Mutating a minibinder against a TlpA family protein disulfide reductase

The target is a TlpA family protein disulfide reductase from Chitinibacteraceae.

Target sequence: MIKQWLAILSLVASSASWAAPDFWGMSFPDLTGKPQPTKQWQGKMVVLNYWATWCSPCRQEMPEMVQLQKKYQGKVQFIGIAIDDPEPSAKFAKEIGVNYPTLIGSNSAMDLMRAQGNNLGGLPFTVFFDAKGKQVAINVGKISKEQIETQIKKYAP

Starting binder: RRRRRRNREDEIFDSIYDQFMDWADDEYDKRRRRRRRRRRGGGDDDDDDDDREAFKQFKHKIKQAKNNSENGYEFIASMRREYRRYRRR

Modelled complex:
Amino acid sequence: MIKQWLAILSLVASSASWAAPDFWGMSFPDLTGKPQPTKQWQGKMVVLNYWATWCSPCRQEMPEMVQLQKKYQGKVQFIGIAIDDPEPSAKFAKEIGVNYPTLIGSNSAMDLMRAQGNNLGGLPFTVFFDAKGKQVAINVGKISKEQIETQIKKYAP
Amino acid sequence: RRRRRRNREDEIFDSIYDQFMDWADDEYDKRRRRRRRRRRGGGDDDDDDDDREAFKQFKHKIKQAKNNSENGYEFIASMRREYRRYRRR
């Protein structure tokens, strides 16, 4: 008696080798080095801020982002990605009282920045996601409190 | 017949360079002040002279990286690499 169980291995050939980086599929270490999957922040409007400790306009705008995180807690999630080393990043974040998740970016974060529309690599860089996770706006360079609030009022539920 | 793409690229490089070098100068000065406090009972100034020369060489390498990089991402990566090398000394 011949057993005719041919297991059909459906090899779904993943043709995703050329896919652009997707923030929601990524994970970044936090300031302590613990990996943080970005999908944990889906479901709210997200304000994603790329910065570095050496970037003076980054340091100038971030205190206002701290204030806005407090003002819009429950509706908006700010997230920082430092294109920098963990120790100086943690020192600055503590100094100004950053109250939102701060992640450490490497080459993959810079690839993400480029895919999100920052062609030249300037900092600061701000990306806005609506509550469904869609990128709805970007800002290259320093951003004002008023510019951020315009996007929050437009896209936050 | 303006070349706006080149002017915008130059502005980004100059901005990154100026910001990074201002930051690096400030960090260098902070370390010098820290070393002075620790030497308050007598110390050796040769370490200050060695760091001053190493910092000068580091600044030269950042200027070379600015001139040799094709975009801001490549420049930032080079800056981070050179600063880590300098700080390990």

All structures here are predicted, and every verdict on binding is computed from their interfaces rather than measured.

1. In the binder's first helix, Ile12 rests on target Leu120, while Gln19 touches target Trp54 and Pro57 and hydrogen bonds to the Ser56 backbone. What does I12V/Q19M do? The modelled interface improves, so this design becomes the template, the running best on which trials are built. Val12 keeps Leu120, and Met19 trades the hydrogen bond for contact with Cys55. Methionine may suit this nonpolar patch, though neither mutation is tested alone.

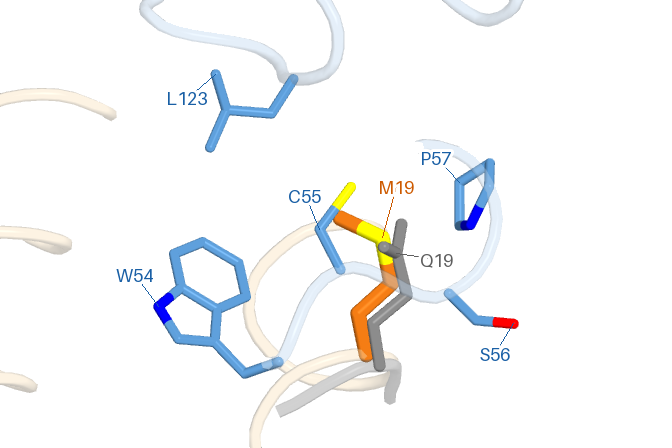
Q19M beside target Trp54, Cys55, Ser56 and Pro57, with the old side chain gray, the new one orange and target residues blue. Throughout, dashed lines are the polar contacts of just the one model drawn; the text follows the consensus of the predictions, so the two can differ.

2. Binder Arg8, in the first helix, grazes target Leu120. Does R8Q matter? It is predicted to be neutral, and the template stays. Glutamine grazes the same residue, suggesting that this marginal contact needs no charge.

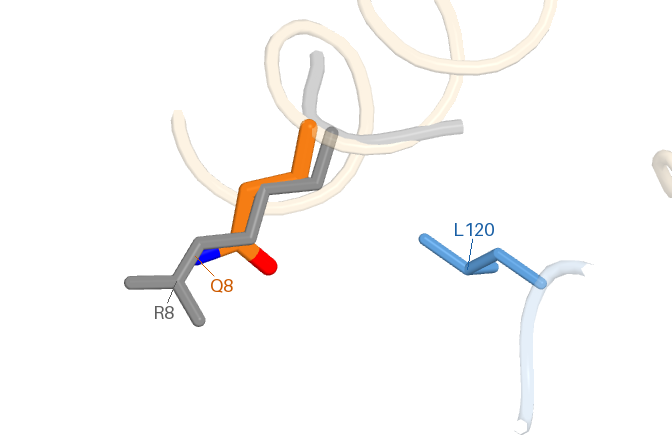
R8Q near target Leu120.

3. In the binder's third helix, Ile76 lies against target Trp54 and Met110, and Met79 against Trp54. How does I76L/M79F fare? It scores far below the template. Both new residues touch Trp54 and Leu76 adds Ile83, but binder Ile16 and Met19 lose Trp54. The altered shapes may disturb the fit of the first helix.

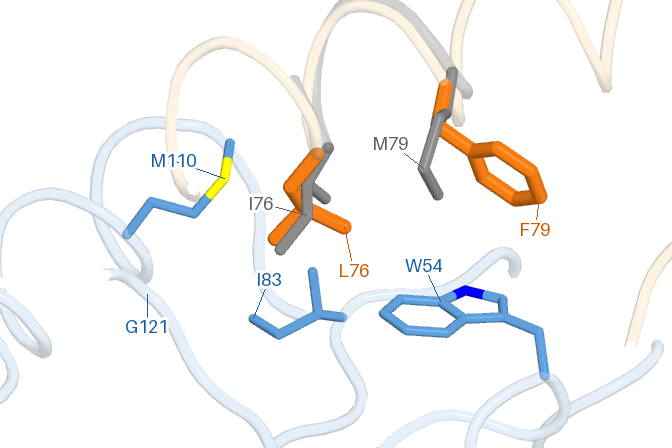
I76L/M79F with target Trp54, Ile83 and Met110.

4. On that third helix, Ala77 brushes target Met110, while Arg80 lies against target Asp84, hydrogen bonds to its backbone and forms a salt bridge with Asp85. What follows from A77L/R80V? The design is a poorer predicted binder. Leu77 settles on Met110, but Val80 gives up both aspartates and scarcely reaches Trp54, which binder Ile16 loses. Valine may be too short, or leucine too bulky.

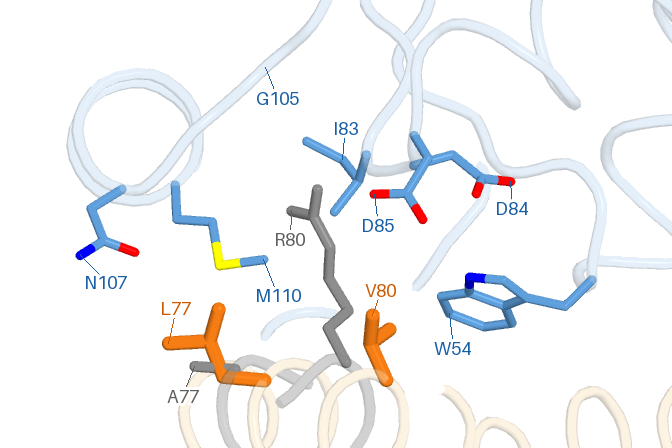
A77L/R80V with target Trp54, Asp84, Asp85 and Met110.

5. Binder Met19 touches target Trp54, Cys55 and Pro57. Tyr73, in the third helix, contacts target Met110, Met113, Arg114, Leu120 and Gly121 and hydrogen bonds to the backbones of Arg114 and Asn118. What about M19L/Y73L? The modelled interface deteriorates sharply. Leu19 retains only Pro57, and Leu73 only Met110 and Gly121. Either loss could contribute.

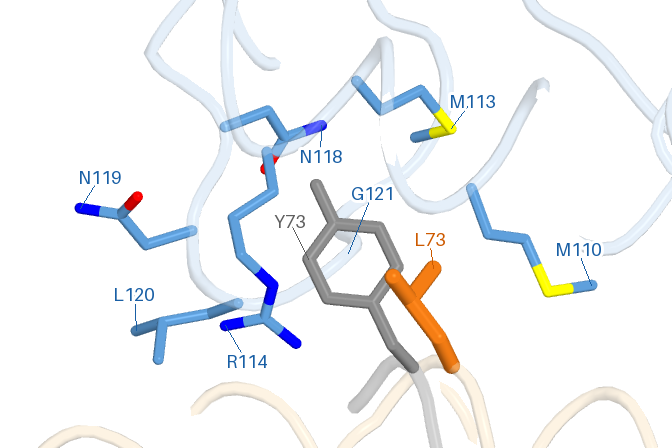
Y73L among target Met110, Met113, Arg114, Asn118, Leu120 and Gly121.

6. How does Y73I alone fare at this binder position, which spans the target's Met110 helix and the following loop? It comes out behind in the prediction. Ile73 holds only Met110 and Gly121, although binder Ala77 now leans on Met110. Isoleucine lacks tyrosine's reach and hydroxyl, which probably explains the drop.

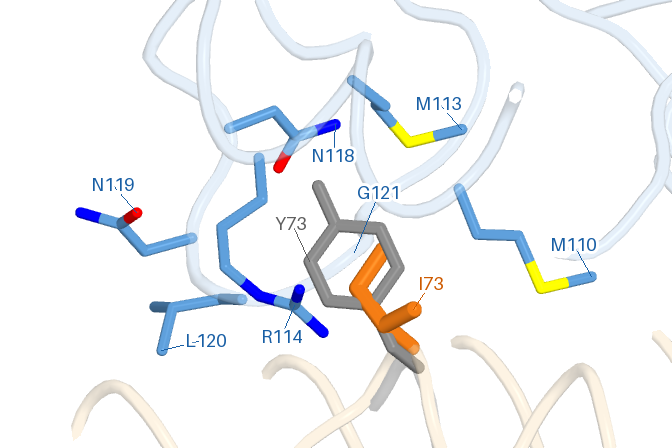
Y73I with target Met110, Arg114, Asn118 and Gly121.

7. Binder Arg84, late in the third helix, forms a salt bridge with target Asp85. What is the effect of R84G? It scores about level with the template, which is retained. Glycine makes no lasting target contact, so the salt bridge appears dispensable.

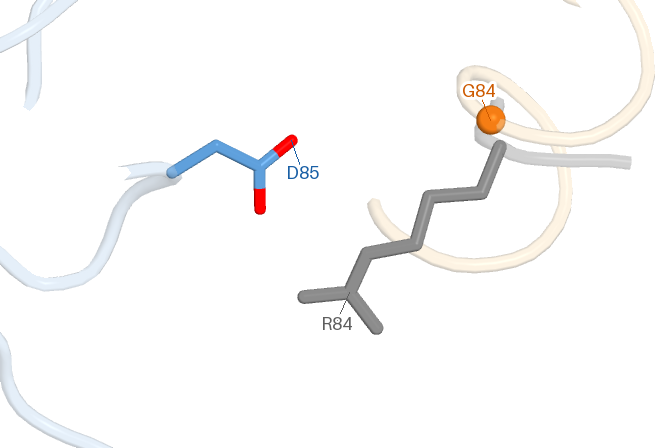
R84G near target Asp85.

8. Binder Ala77 only skims target Met110. How does A77F compare? It is predicted to be deleterious. Phe77 reaches target Asn107, while binder Tyr73 loses Leu120. The large ring may nudge the helix out of its preferred seating.

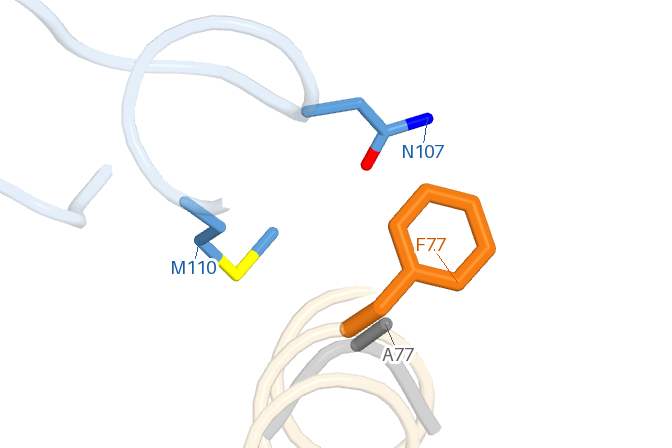
A77F beside target Asn107 and Met110.

9. What if R84L replaces the binder's partner for target Asp85? The design scores below the template. Leu84 finds no stable target contact. Since glycine also removes the salt bridge without cost, the contacts do not explain this result.

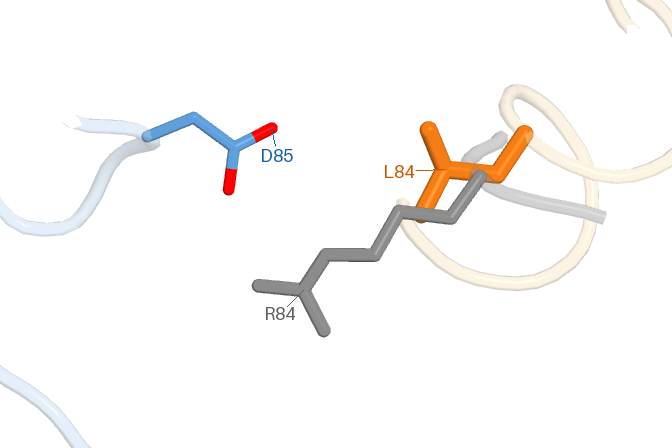
R84L near target Asp85.

10. And R84M, which puts a flexible, uncharged chain in place of the same salt-bridging arginine? This is a poorer predicted binder. Met84 likewise holds nothing on the target. Perhaps a hydrophobic side chain left unpartnered near an aspartate is a liability that glycine avoids.

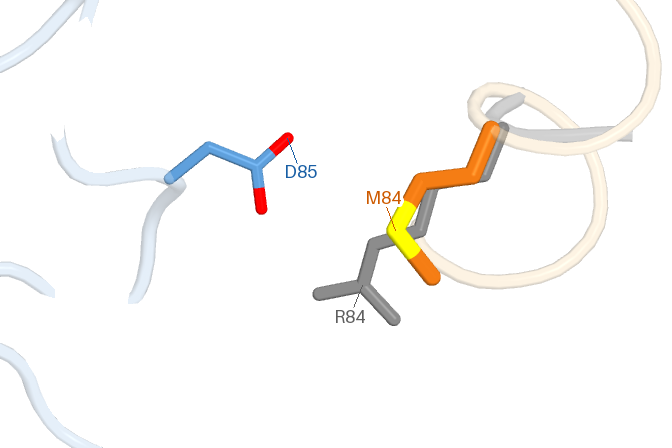
R84M near target Asp85.

11. Binder Phe20, in the first helix, and Ile76 both lie against target Trp54, with Ile76 also on Met110. What comes of F20I/I76Y? It falls far behind in the prediction. Both keep Trp54, and Tyr76 exchanges Met110 for Leu123 and Gly121, hydrogen bonding to the latter's backbone. However, binder Ile16 and Met19 lose Trp54, and Tyr73 loses Leu120. The pair seems to gain local contacts at its neighbours' expense.

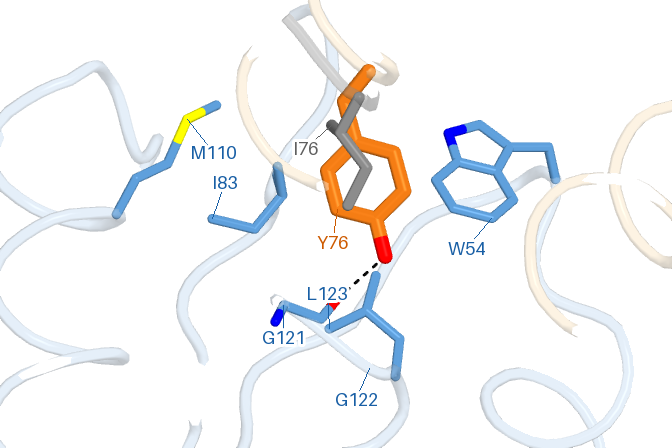
I76Y with target Trp54, Met110, Gly121 and Leu123.

12. Binder Asn71, in a loop, lightly touches target Arg114, one of Tyr73's hydrogen-bond partners. How does N71T/Y73L do? It is a much poorer predicted binder. Thr71 makes no persistent contact, and Leu73 touches Met110, Met113 and Gly121 without hydrogen bonds. Losing tyrosine probably accounts for part of this.

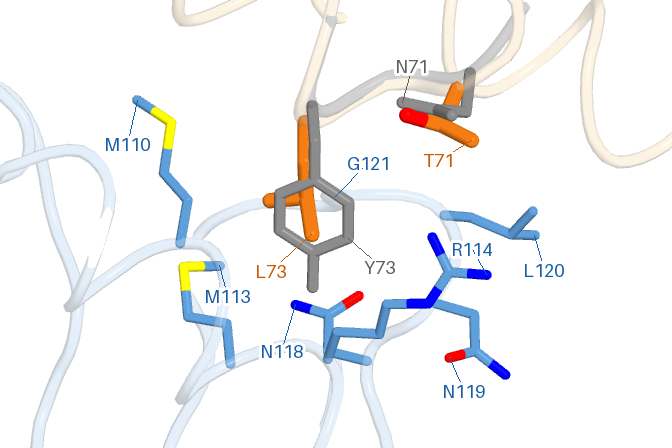
N71T/Y73L with target Met110, Met113, Arg114 and Gly121.

13. Binder Phe20 sits on target Trp54, and Tyr73 between Met110 and Leu120. What happens with F20M/Y73I? The design scores far below the template. Met20 keeps Trp54, Ile73 touches only Met110 and Arg114, and binder Trp23 gains contact with Thr53 and a hydrogen bond to its backbone. The drop exceeds that of Y73I alone, hinting that Phe20's ring matters too.

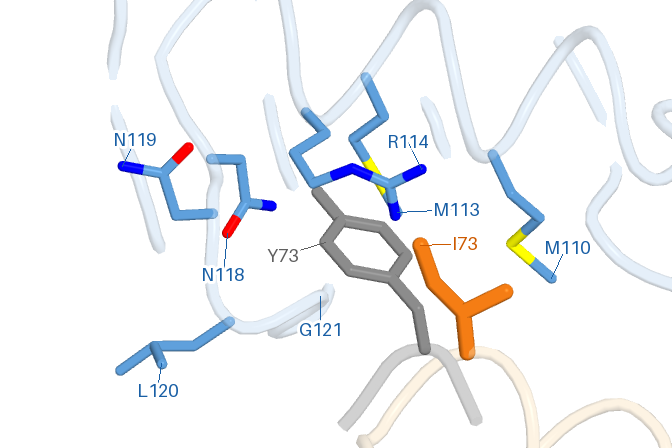
Y73I with target Met110, Met113, Arg114 and Asn118.

14. Binder Asn71 skims target Arg114, and Arg80 engages target Asp84 and Asp85. Where does N71Y/R80H land? The modelled interface deteriorates. Tyr71 has no steady partner, while His80 contacts Trp54 and Ile83 and hydrogen bonds to Trp54. Binder Tyr73 loses Met113 and both hydrogen bonds, a plausible cause that cannot be pinned on either mutation.

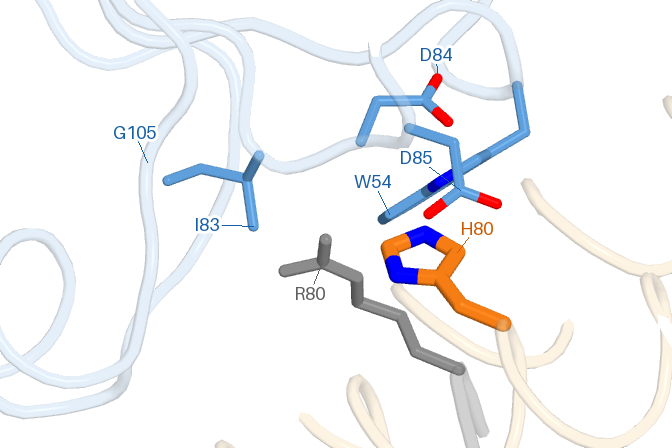
R80H with target Trp54, Ile83, Asp84 and Asp85.

15. What does Y73L do by itself, in place of the binder tyrosine bonded to target Arg114 and Asn118? It is predicted to be deleterious. Leu73 touches Met110, Arg114 and Gly121 but, like isoleucine, cannot supply those bonds. The drop is smaller than in trials 5 and 12, suggesting that M19L and N71T each add a cost there.

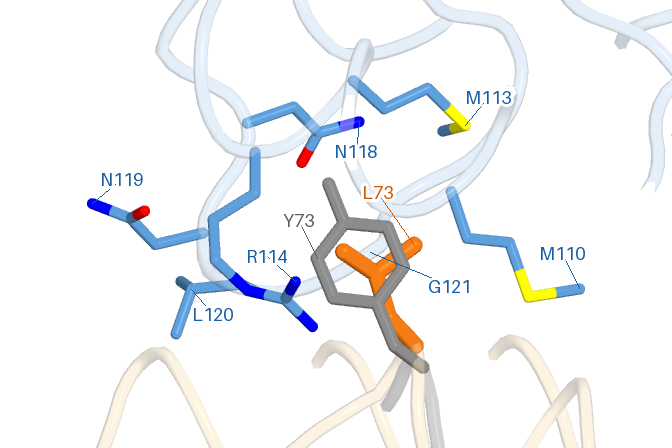
Y73L with target Met110, Arg114, Asn118 and Gly121.

16. Binder Ile76 bridges target Trp54 and Met110. How does I76M compare? The prediction is essentially unchanged, and so is the template. Met76 keeps both partners and adds Gly121 and Leu123. Its flexible chain presumably fits without displacing neighbours, though the extra contacts bring no evident gain.

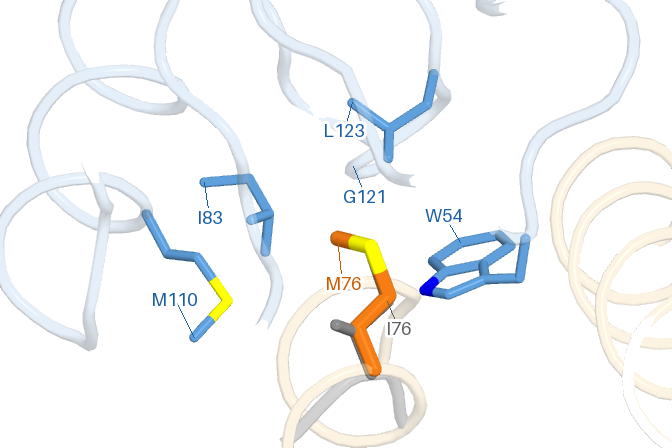
I76M with target Trp54, Met110, Gly121 and Leu123.

17. What about I76W at the same binder site between target Trp54 and Met110? It comes out behind in the prediction. Trp76 keeps both, adds Ile83 and Leu123 and hydrogen bonds to the Gly121 backbone, but binder Tyr73 loses Leu120. That loss also accompanies Tyr76, so large rings here may crowd the interface.

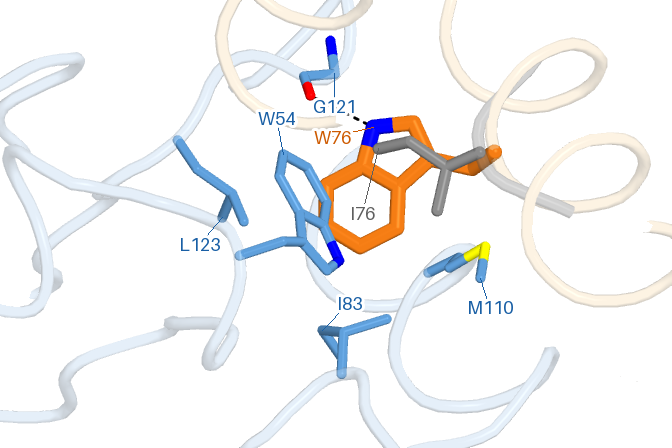
I76W with target Trp54, Ile83, Met110, Gly121 and Leu123.

18. Binder Arg80 hydrogen bonds to target Asp84 and pairs with Asp85. What does R80L do? It yields a better predicted binder and becomes the template. Leu80 leaves the aspartates for Trp54 and Ile83, although binder Met19 loses Trp54. Covering this nonpolar surface apparently outweighs the polar contacts. Valine barely reaches it, and histidine is more polar, though both were tried only alongside other mutations.

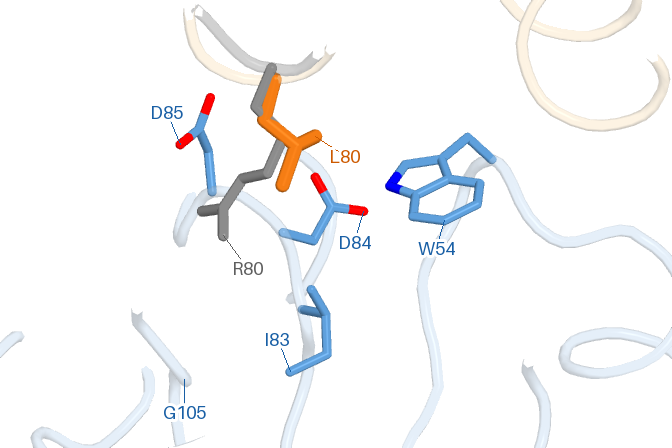
R80L with target Trp54, Ile83, Asp84 and Asp85.

The best design overall carries I12V/Q19M/R80L. It scores above the starting binder, and its interface is predicted with confidence.

Final binder: RRRRRRNREDEVFDSIYDMFMDWADDEYDKRRRRRRRRRRGGGDDDDDDDDREAFKQFKHKIKQAKNNSENGYEFIASMLREYRRYRRR

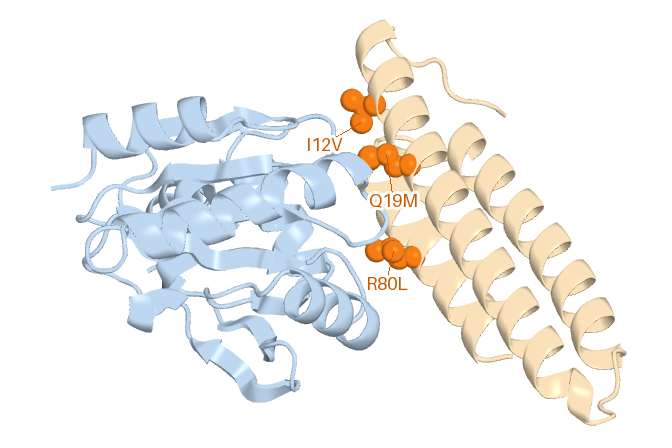
The final complex, with the target pale blue, the binder pale orange and the side chains that differ from the start as orange spheres.

For this target, the predictions favor a hydrophobic collar around its Trp54, built from binder Ile16, Phe20, Trp23, Met79, isoleucine or methionine at 76, and leucine at 80, which also covers target Ile83. They favor tyrosine at binder position 73, lying along target Met110, Met113 and Arg114 and hydrogen bonding to the backbones of Arg114 and Asn118. Binder Met19 on target Cys55 and Pro57, and Val12 on target Leu120, are favored as a pair.

Binder position 8 tolerates glutamine and position 84 glycine, so neither arginine seems essential. The predictions argue against leucine or isoleucine at 73, large rings at 76 or 77, and leucine or methionine at 84. Added contacts tend to be unfavorable when they come with a loosening of Tyr73 or Ile16 from the target.